Side-chain replacements in a minibinder against a Bacillus GyrI-like protein

The starting design is a helical minibinder of 92 residues that lays its first helix across a GyrI-like domain-containing protein from Bacillus, with its second, fourth and fifth helices touching on either side. The structures and every effect on binding described here come from a prediction model's assessment of the interface, not from measurement.

Target: MEIQVVTLQPKKVVGIGWTGPYSELHHIPKLFDELAGREQDIQKRKGTSYICPFHDRKTDFTYYVTVEVEAFDRVPEGMVALDLPAQTYASTTFHGHAKDVQEAYVTVFRWMEEQGYKKDYHALSLEIYHEEDEDINRSEDERKFDLYVPLIK

Starting design: SEDEEEYLDYIKAFLRFASYKELKELEKAFKELAEKYGIDDFDDEEEAKAFYEELKKKVKSSYIKDFFEKIEEENLEAMIEFLKFFYLNIIQ

Structure prediction before any mutation:
């Protein structure tokens, strides 16, 4: 697994979010179906990827499933608009069994420690799902996506 | 401390990718043991260690067992932090 340091430029995103306790994380996969059923309502969409910001705070967890837009026009009811700032990440592409995603994150965390980086606990992490991998990600047990852990030196 | 936040990252990743069934298995085992031992925190290292050893015996999921092996490789502090986090954020 190859890990890189990348700086992403600002993005405007629109989509659906969920916040709750760590006992309720089973709601997160449902957001993907919910957005897919409503994504045609999002105006000025840019590209075809799903951008999934999240924040794993000490006491609760926030996850978004969004698409990039050129500008915020009328945001559909029940959706949110986020301005994602320029941010530096430790990043890698995951491809494998869904159960192995946890190990991928552990590997990135350990790599960051070895490099002398700290996680930026004030920034959102990202997971980016690409259209060309849609058939893989529809399966029950295989996933392919890019993950981004925000860092500070 | 910085070490505490690092352990939390591993714990949070573990919980995020647990299935609902696995999470409920661990919750049930944890609640039963917490009630049996009358434990409401994990400040006593000997109690925490005994609790953890009993918890490990009760779980069957390979995903949970693999995580426990990783936490054991780290140190006692990581194990205690897991018990505290799970108690405060999942059980409470």
């Amino acid at each position: 697994m190859e890990i890189q340091v990348v700086t992403l430029q600002p993005k405007k995103v629109v989509g659906i979010g969920w916040t709750g306790p760590y006992s309720e994380l089973h709601h997160i996969p449902k957001l993907f179906d919910e957005l897919a059923g409503r994504e045609q309502d999002i105006q000025k969409r840019k590209g075809t990827s799903y951008i999934c910001p999240f924040h794993d705070r000490k006491t609760d967890f926030t996850y978004y499933v969004t698409v990039e837009v050129e500008a915020f026009d009328r945001v559909p009811e029940g959706m949110v608009a986020l301005d994602l700032p320029a941010q530096t990440y430790a990043s890698t592409t995951f491809h494998g069994h869904a159960k192995d995603v946890q190990e991928a994150y552990v590997t990135v965390f350990r790599w960051m420690e070895e490099q002398g980086y700290k996680k930026d606990y004030h920034a959102l992490s990202l997971e980016i799902y690409h259209e060309e991998d849609e058939d893989i990600n529809r399966s029950e047990d295989e996933r392919k996506f890019d993950l981004y852990v925000p860092l500070i030196k | 401390s910085e070490d505490e936040e690092e352990y939390l990252d591993y714990i949070k990743a573990f919980l995020r990718f647990a299935s609902y069934k696995e999470l409920k298995e661990l919750e049930k085992a944890f609640k039963e043991l917490a009630e049996k031992y009358g434990i409401d925190d994990f400040d006593d290292e000997e109690e925490a260690k005994a609790f953890y050893e009993e918890l490990k015996k009760k779980v069957k999921s390979s995903y949970i067992k693999d995580f426990f092996e990783k936490i054991e490789e780290e140190n006692l502090e990581a194990m205690i932090e897991f018990l505290k986090f799970f108690y405060l954020n999942i059980i409470q």

Along the first helix, binder D9 pairs with target K119, binder R16 pairs with target E127, and binder Y10 and F17 lie against the target helix bearing Q102, V106 and F109. All replacements below are in the binder, and the partners they touch belong to the target.

Trial 1 makes K12V and Y63I. K12 rests against Y22 and D56 and hydrogen-bonds to the D56 backbone, while binder Y63 lies against K99 and Q102. The variant scores far below the starting design. Valine keeps those neighbours and adds F61 but cannot make the hydrogen bond, and isoleucine loses Q102. Either loss could matter, as could putting β-branched residues into helices.

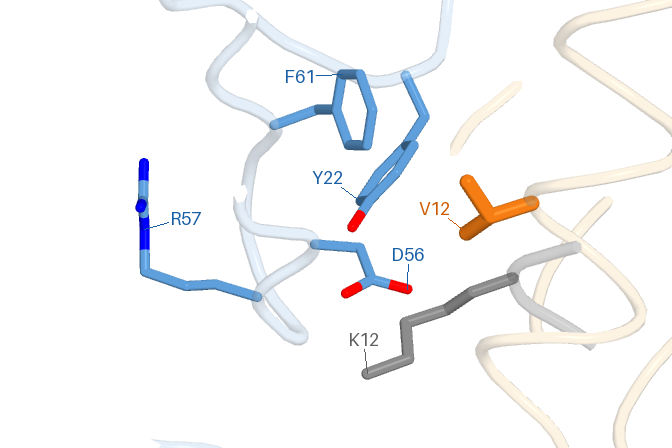
K12V beside target Y22, D56, R57 and F61, with the old side chain gray, the new one orange and target residues blue. In every panel, a dashed line is a polar contact in that particular model; the text follows the consensus of the predictions, so the two can differ.

Trial 2 combines E5I, R16V and E27D. E5 leans on Y121, R16 lies against L25 and F61 while pairing with E127, and E27 only grazes S23. Predicted binding is much worse, and the binder can no longer be placed reliably. Losing arginine's reach and charge is a plausible cause, though it is not tested alone.

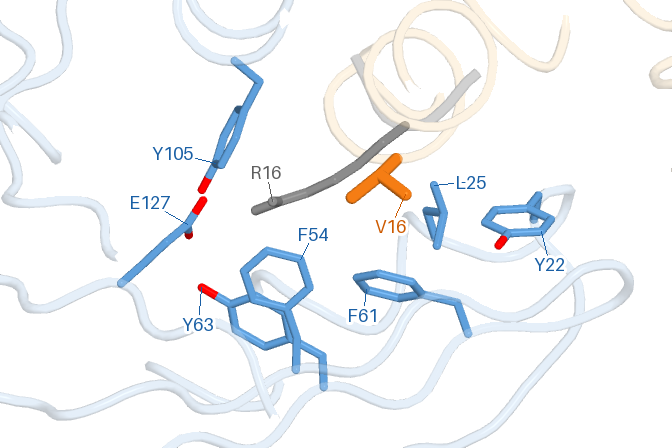
R16V with target Y22, L25, F54, F61, Y63, Y105 and E127.

Trial 3 introduces D9H and Y63W. Besides its salt bridge to K119, D9 hydrogen-bonds to Y121, touches F109 and sits near the like-charged D56; binder Y63 meets K99 and Q102. The modelled interaction gets far weaker. The binder shifts, and neither new ring holds a lasting contact. Histidine probably cannot stand in for the carboxylate, and tryptophan may fit its site poorly.

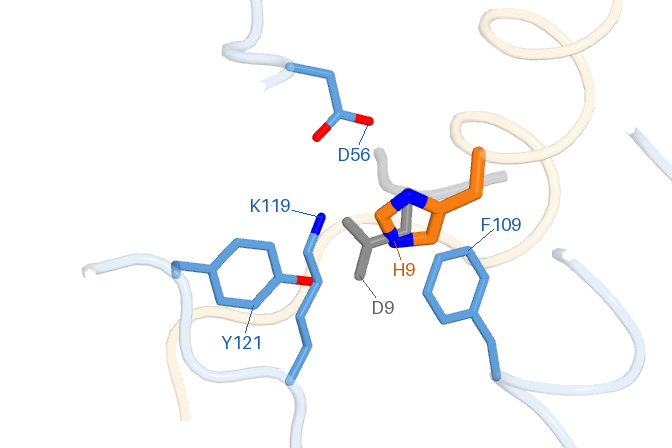
D9H with target D56, F109, K119 and Y121.

Trial 4 makes D3E and F17W. D3 has no regular partner, whereas F17 touches V101, Q102 and Y105 and has a backbone hydrogen bond to K99. This pair outperforms the starting design in silico, and both replacements are carried forward. W17 trades most of the old contacts for a seat against V101 and F145, and binder R16 gains I28. Since E3 stays unengaged, the larger indole reaching further into a hydrophobic site is the likelier explanation, though it is not isolated.

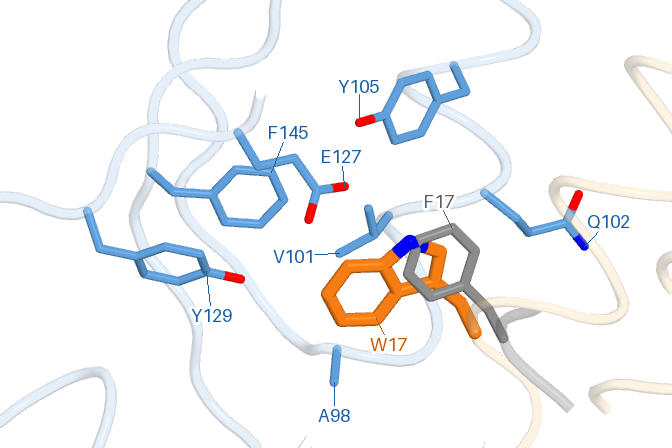
F17W with target A98, V101, Q102, Y105, E127, Y129 and F145.

Trial 5 brings E6I, A13I and Y20K. E6 sits near the like-charged E113, A13 touches Q102, and Y20 rests on H26. The set is predicted to be helpful and is kept, becoming the best design so far. I13 spans Q102, Y105 and F109, while I6 and K20 only brush Y121 and H26. Binder Y10 gains a hydrogen bond to R110, W17 reaches A98, and binder Y63 gains a backbone hydrogen bond with Q102. Filling space beside the aromatic rings and removing a repulsion could both contribute.

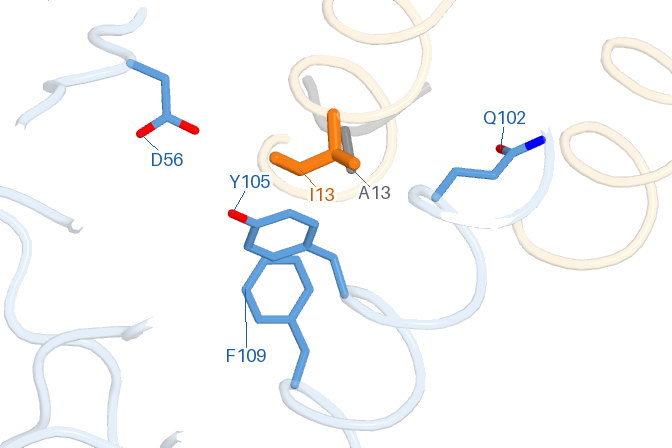
A13I with target D56, Q102, Y105 and F109.

Trial 6 tests A29V and Y63M. A29 is away from the interface, and binder Y63 is against K99 and Q102. The result scores below the best design so far. Methionine preserves the tyrosine's contacts and V29 makes none, although W17 loses A98. The contacts do little to explain the drop.

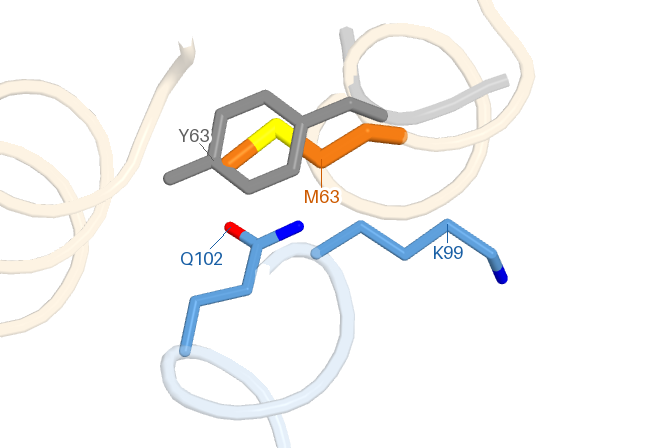
Binder Y63M with target K99 and Q102.

Trial 7 pairs F67M, at a residue just brushing Q102, with E74D, at one that forms a salt bridge to R110. This design is predicted to bind worse. Neither new residue engages the target, and R110 also loses its bonds to binder Y10 and E73. Aspartate may simply be too short to hold that arginine in place.

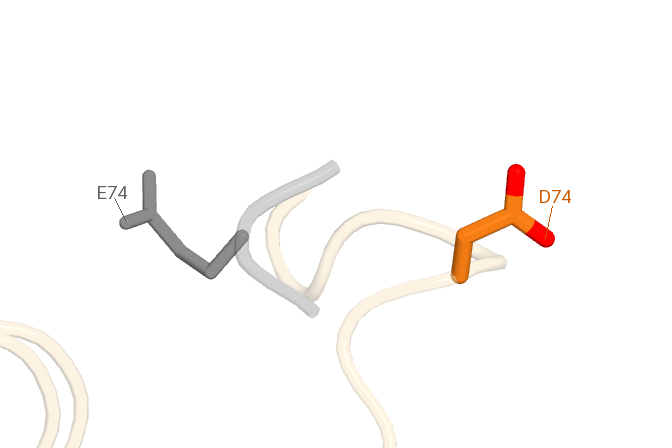
E74D, with the old binder laid onto the new pose and no target residue close enough to draw.

Trial 8 makes Y63M and K70P. Binder Y63 contacts K99 and Q102, and K70 lies along E103 and V106, forming a salt bridge with E103. Together they are predicted to be very harmful. M63 retains only Q102, P70 merely skims R110, and binder Y10 and E74 lose their bonds to that arginine. Proline removes the charge and probably distorts the fourth helix.

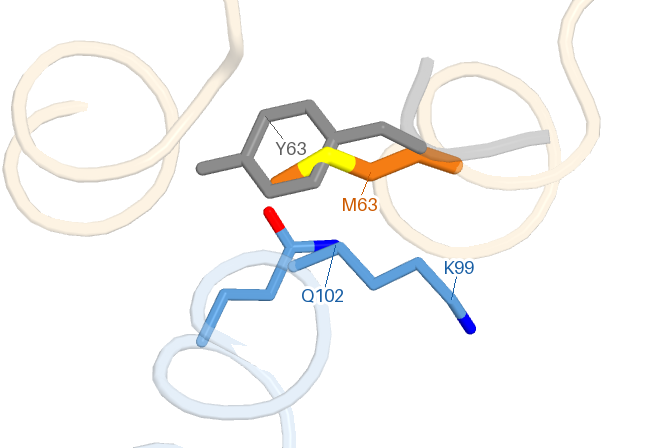
Binder Y63M beside target K99 and Q102.

In trial 9 the replacements are E2D and R16E. E2 now has no consistent partner, while R16 touches I28 and F61 and pairs with E127. The modelled interaction weakens. D2 grazes K58, and E16 keeps F61 but loses the salt bridge and sits against the like-charged D56. An acid seems ill suited to this acidic neighbourhood, and like valine earlier it offers E127 no positive charge.

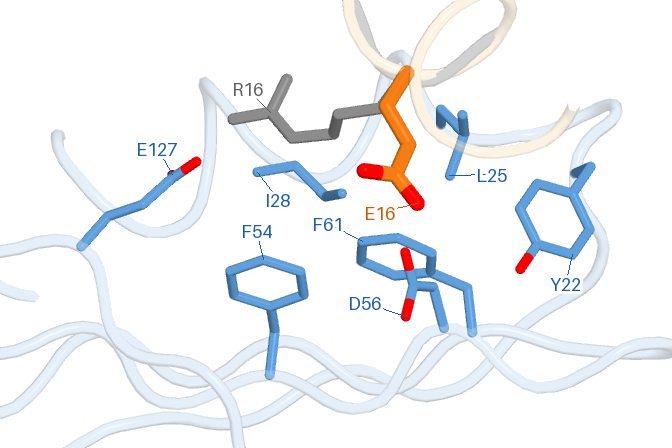
R16E with target Y22, L25, I28, F54, D56, F61 and E127.

Trial 10 makes I13N and S62T. I13 covers Q102, Y105 and F109, and S62 is marginally in touch with K99. The variant underperforms by a wide margin in silico. N13 hydrogen-bonds to the Q102 backbone and keeps Y105 but gives up F109, while T62 drifts out of contact. A new hydrogen bond apparently does not make up for lost hydrophobic packing here.

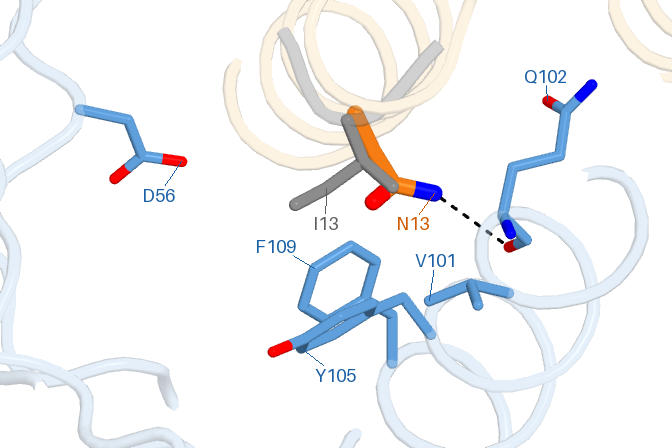
I13N with target D56, V101, Q102, Y105 and F109.

Trial 11 combines E5Q, W17Y and Y63M. E5 now only skims Y121, W17 sits against A98, V101 and F145, and binder Y63 meets K99 and Q102. It scores far below the best design so far. Q5 settles against Y121, and M63 keeps only Q102. Y17 touches V101 and Y105 and hydrogen-bonds to E127, but leaves A98 and F145. A smaller ring probably fills this site less well, though the methionine may share the cost.

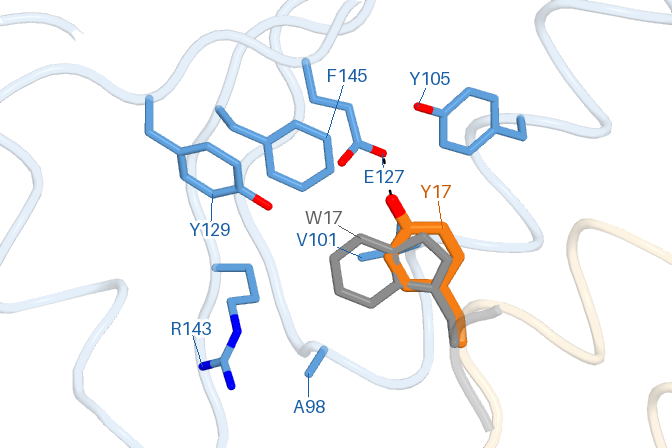
W17Y with target A98, V101, Y105, E127, Y129, R143 and F145.

Trial 12 introduces E74Y and N89Y. E74 pairs with R110, and N89 lightly touches S23, K58 and T59. The pair is predicted to be harmful. Y89 finds Y22 and S23, but Y74 only grazes E113, and binder L15 and R16 lose Y22 and I28, respectively. The new ring may disturb existing packing, and as with aspartate at 74, the salt bridge is gone.

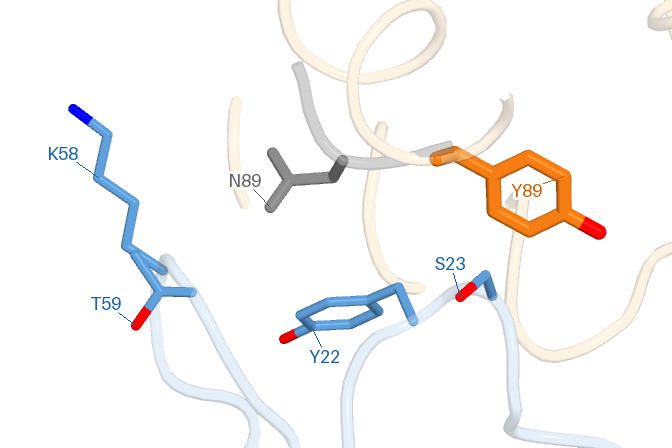
N89Y with target Y22, S23, K58 and T59.

Trial 13 makes Y10A, W17Y and K70P. Y10 covers V106 and F109 and hydrogen-bonds to R110, W17 meets A98, V101 and F145, and K70 contacts E103 and V106. The design is predicted to bind far worse. A10 hardly reaches the target, Y17 again misses F145, P70 disengages, and binder I13 loses F109. With so much packing removed at once, the cost cannot be apportioned.

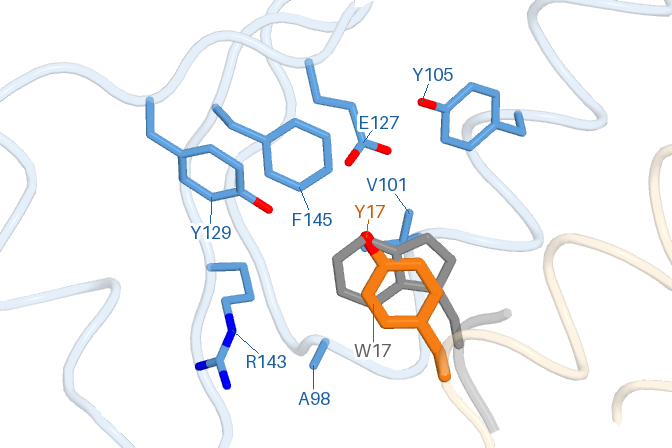
W17Y among target A98, V101, Y105, E127, Y129, R143 and F145.

Trial 14 tests F67I, E73R and F85L. F67 brushes Q102, E73 pairs with R110, and F85 lies against Y22 and K58. The modelled interaction becomes much weaker. I67 still only brushes Q102, R73 has no partner, and L85 loses Y22. The binder shifts, breaking the hydrogen bonds made by its Y10 and K12. Repulsion from R110 and the loss of a ring against Y22 are both credible causes.

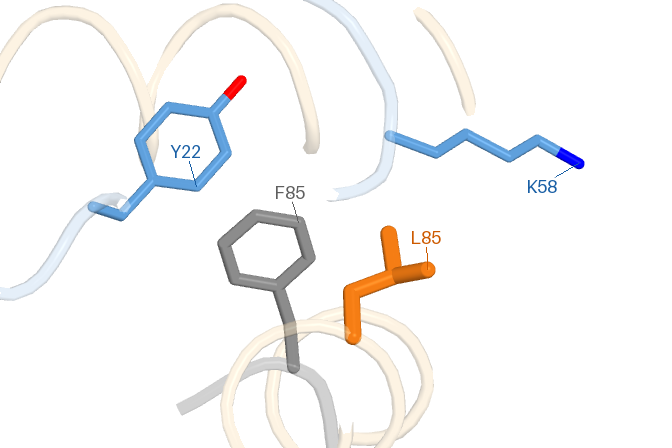
F85L with target Y22 and K58.

Trial 15 brings E5Q, Y10A and E72P. E5 grazes Y121, Y10 engages V106, F109 and R110, and E72 has no regular partner. This combination underperforms in silico. Q5 gains a hydrogen bond to Y121, but A10 makes only faint contact, binder D9 loses its salt bridge to K119, and I13 loses F109. Removing the tyrosine may unseat its neighbours, while P72, though out of contact, could strain its helix.

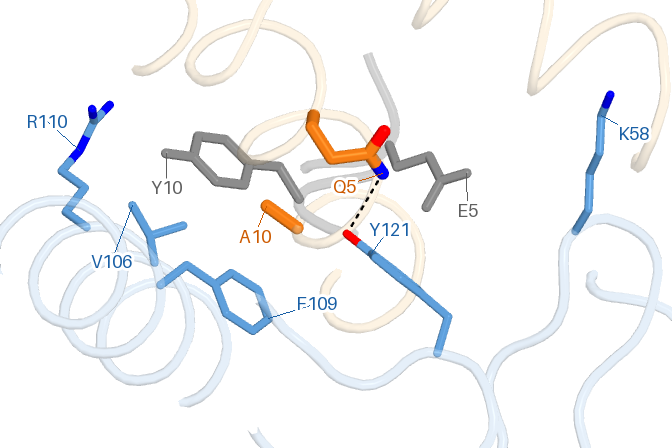
Y10A and E5Q with target K58, V106, F109, R110 and Y121.

Trial 16 makes E2K, Y63M and N89G. E2 is unengaged, binder Y63 touches K99 and Q102, and N89 skims S23, K58 and T59. Predicted binding is worse. K2 finds no partner, M63 loses K99, and G89 just brushes S23. Binder R16 exchanges I28 for the target's own Y63, and binder E74 loses R110. Several small losses may add up, with glycine perhaps loosening the fifth helix.

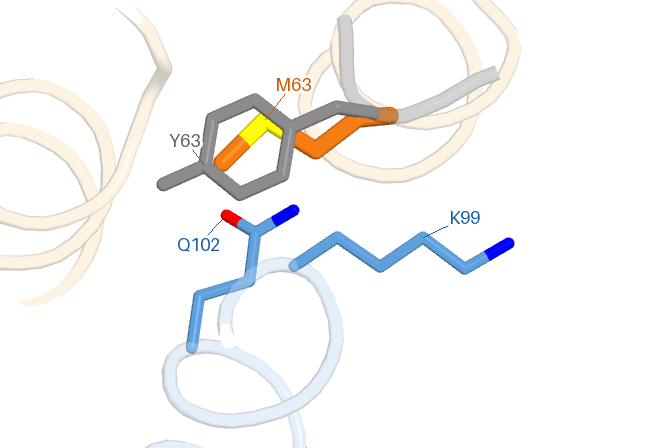
Binder Y63M next to target K99 and Q102.

The best design overall is the one from trial 5, carrying D3E, E6I, A13I, F17W and Y20K. It scores far above the start, and its interface is predicted with confidence.

Final design: SEEEEIYLDYIKIFLRWASKKELKELEKAFKELAEKYGIDDFDDEEEAKAFYEELKKKVKSSYIKDFFEKIEEENLEAMIEFLKFFYLNIIQ

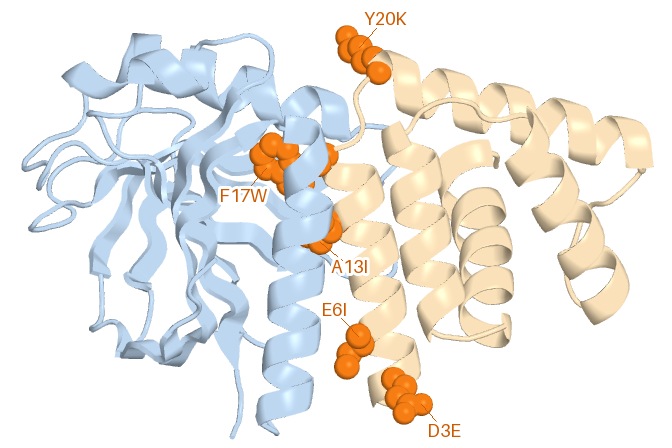
The whole final complex, with the target pale blue, the binder pale orange and side chains that differ from the start as orange spheres.

Because the replacements came in groups, what this target wants at any one position is an inference. The predictions favor a first helix with large hydrophobic side chains in its central stretch: tyrosine at 10 over target V106 and F109, isoleucine at 13 against Y105 and F109, and tryptophan at 17 reaching A98, V101 and F145. Among them belong well-matched charges, with aspartate at 9 for target K119 and Y121, lysine at 12 for the D56 backbone, and arginine at 16 for E127.

On the flanks, the predictions favor keeping tyrosine at binder position 63 against target K99 and Q102, lysine at 70 for E103, glutamates at 73 and 74 for R110, and phenylalanine at 85 against Y22. They argue against smaller side chains at 10, 13 and 17, against shortening or reversing the paired charges, against proline in the fourth helix, and against giving up hydrophobic packing for an extra hydrogen bond.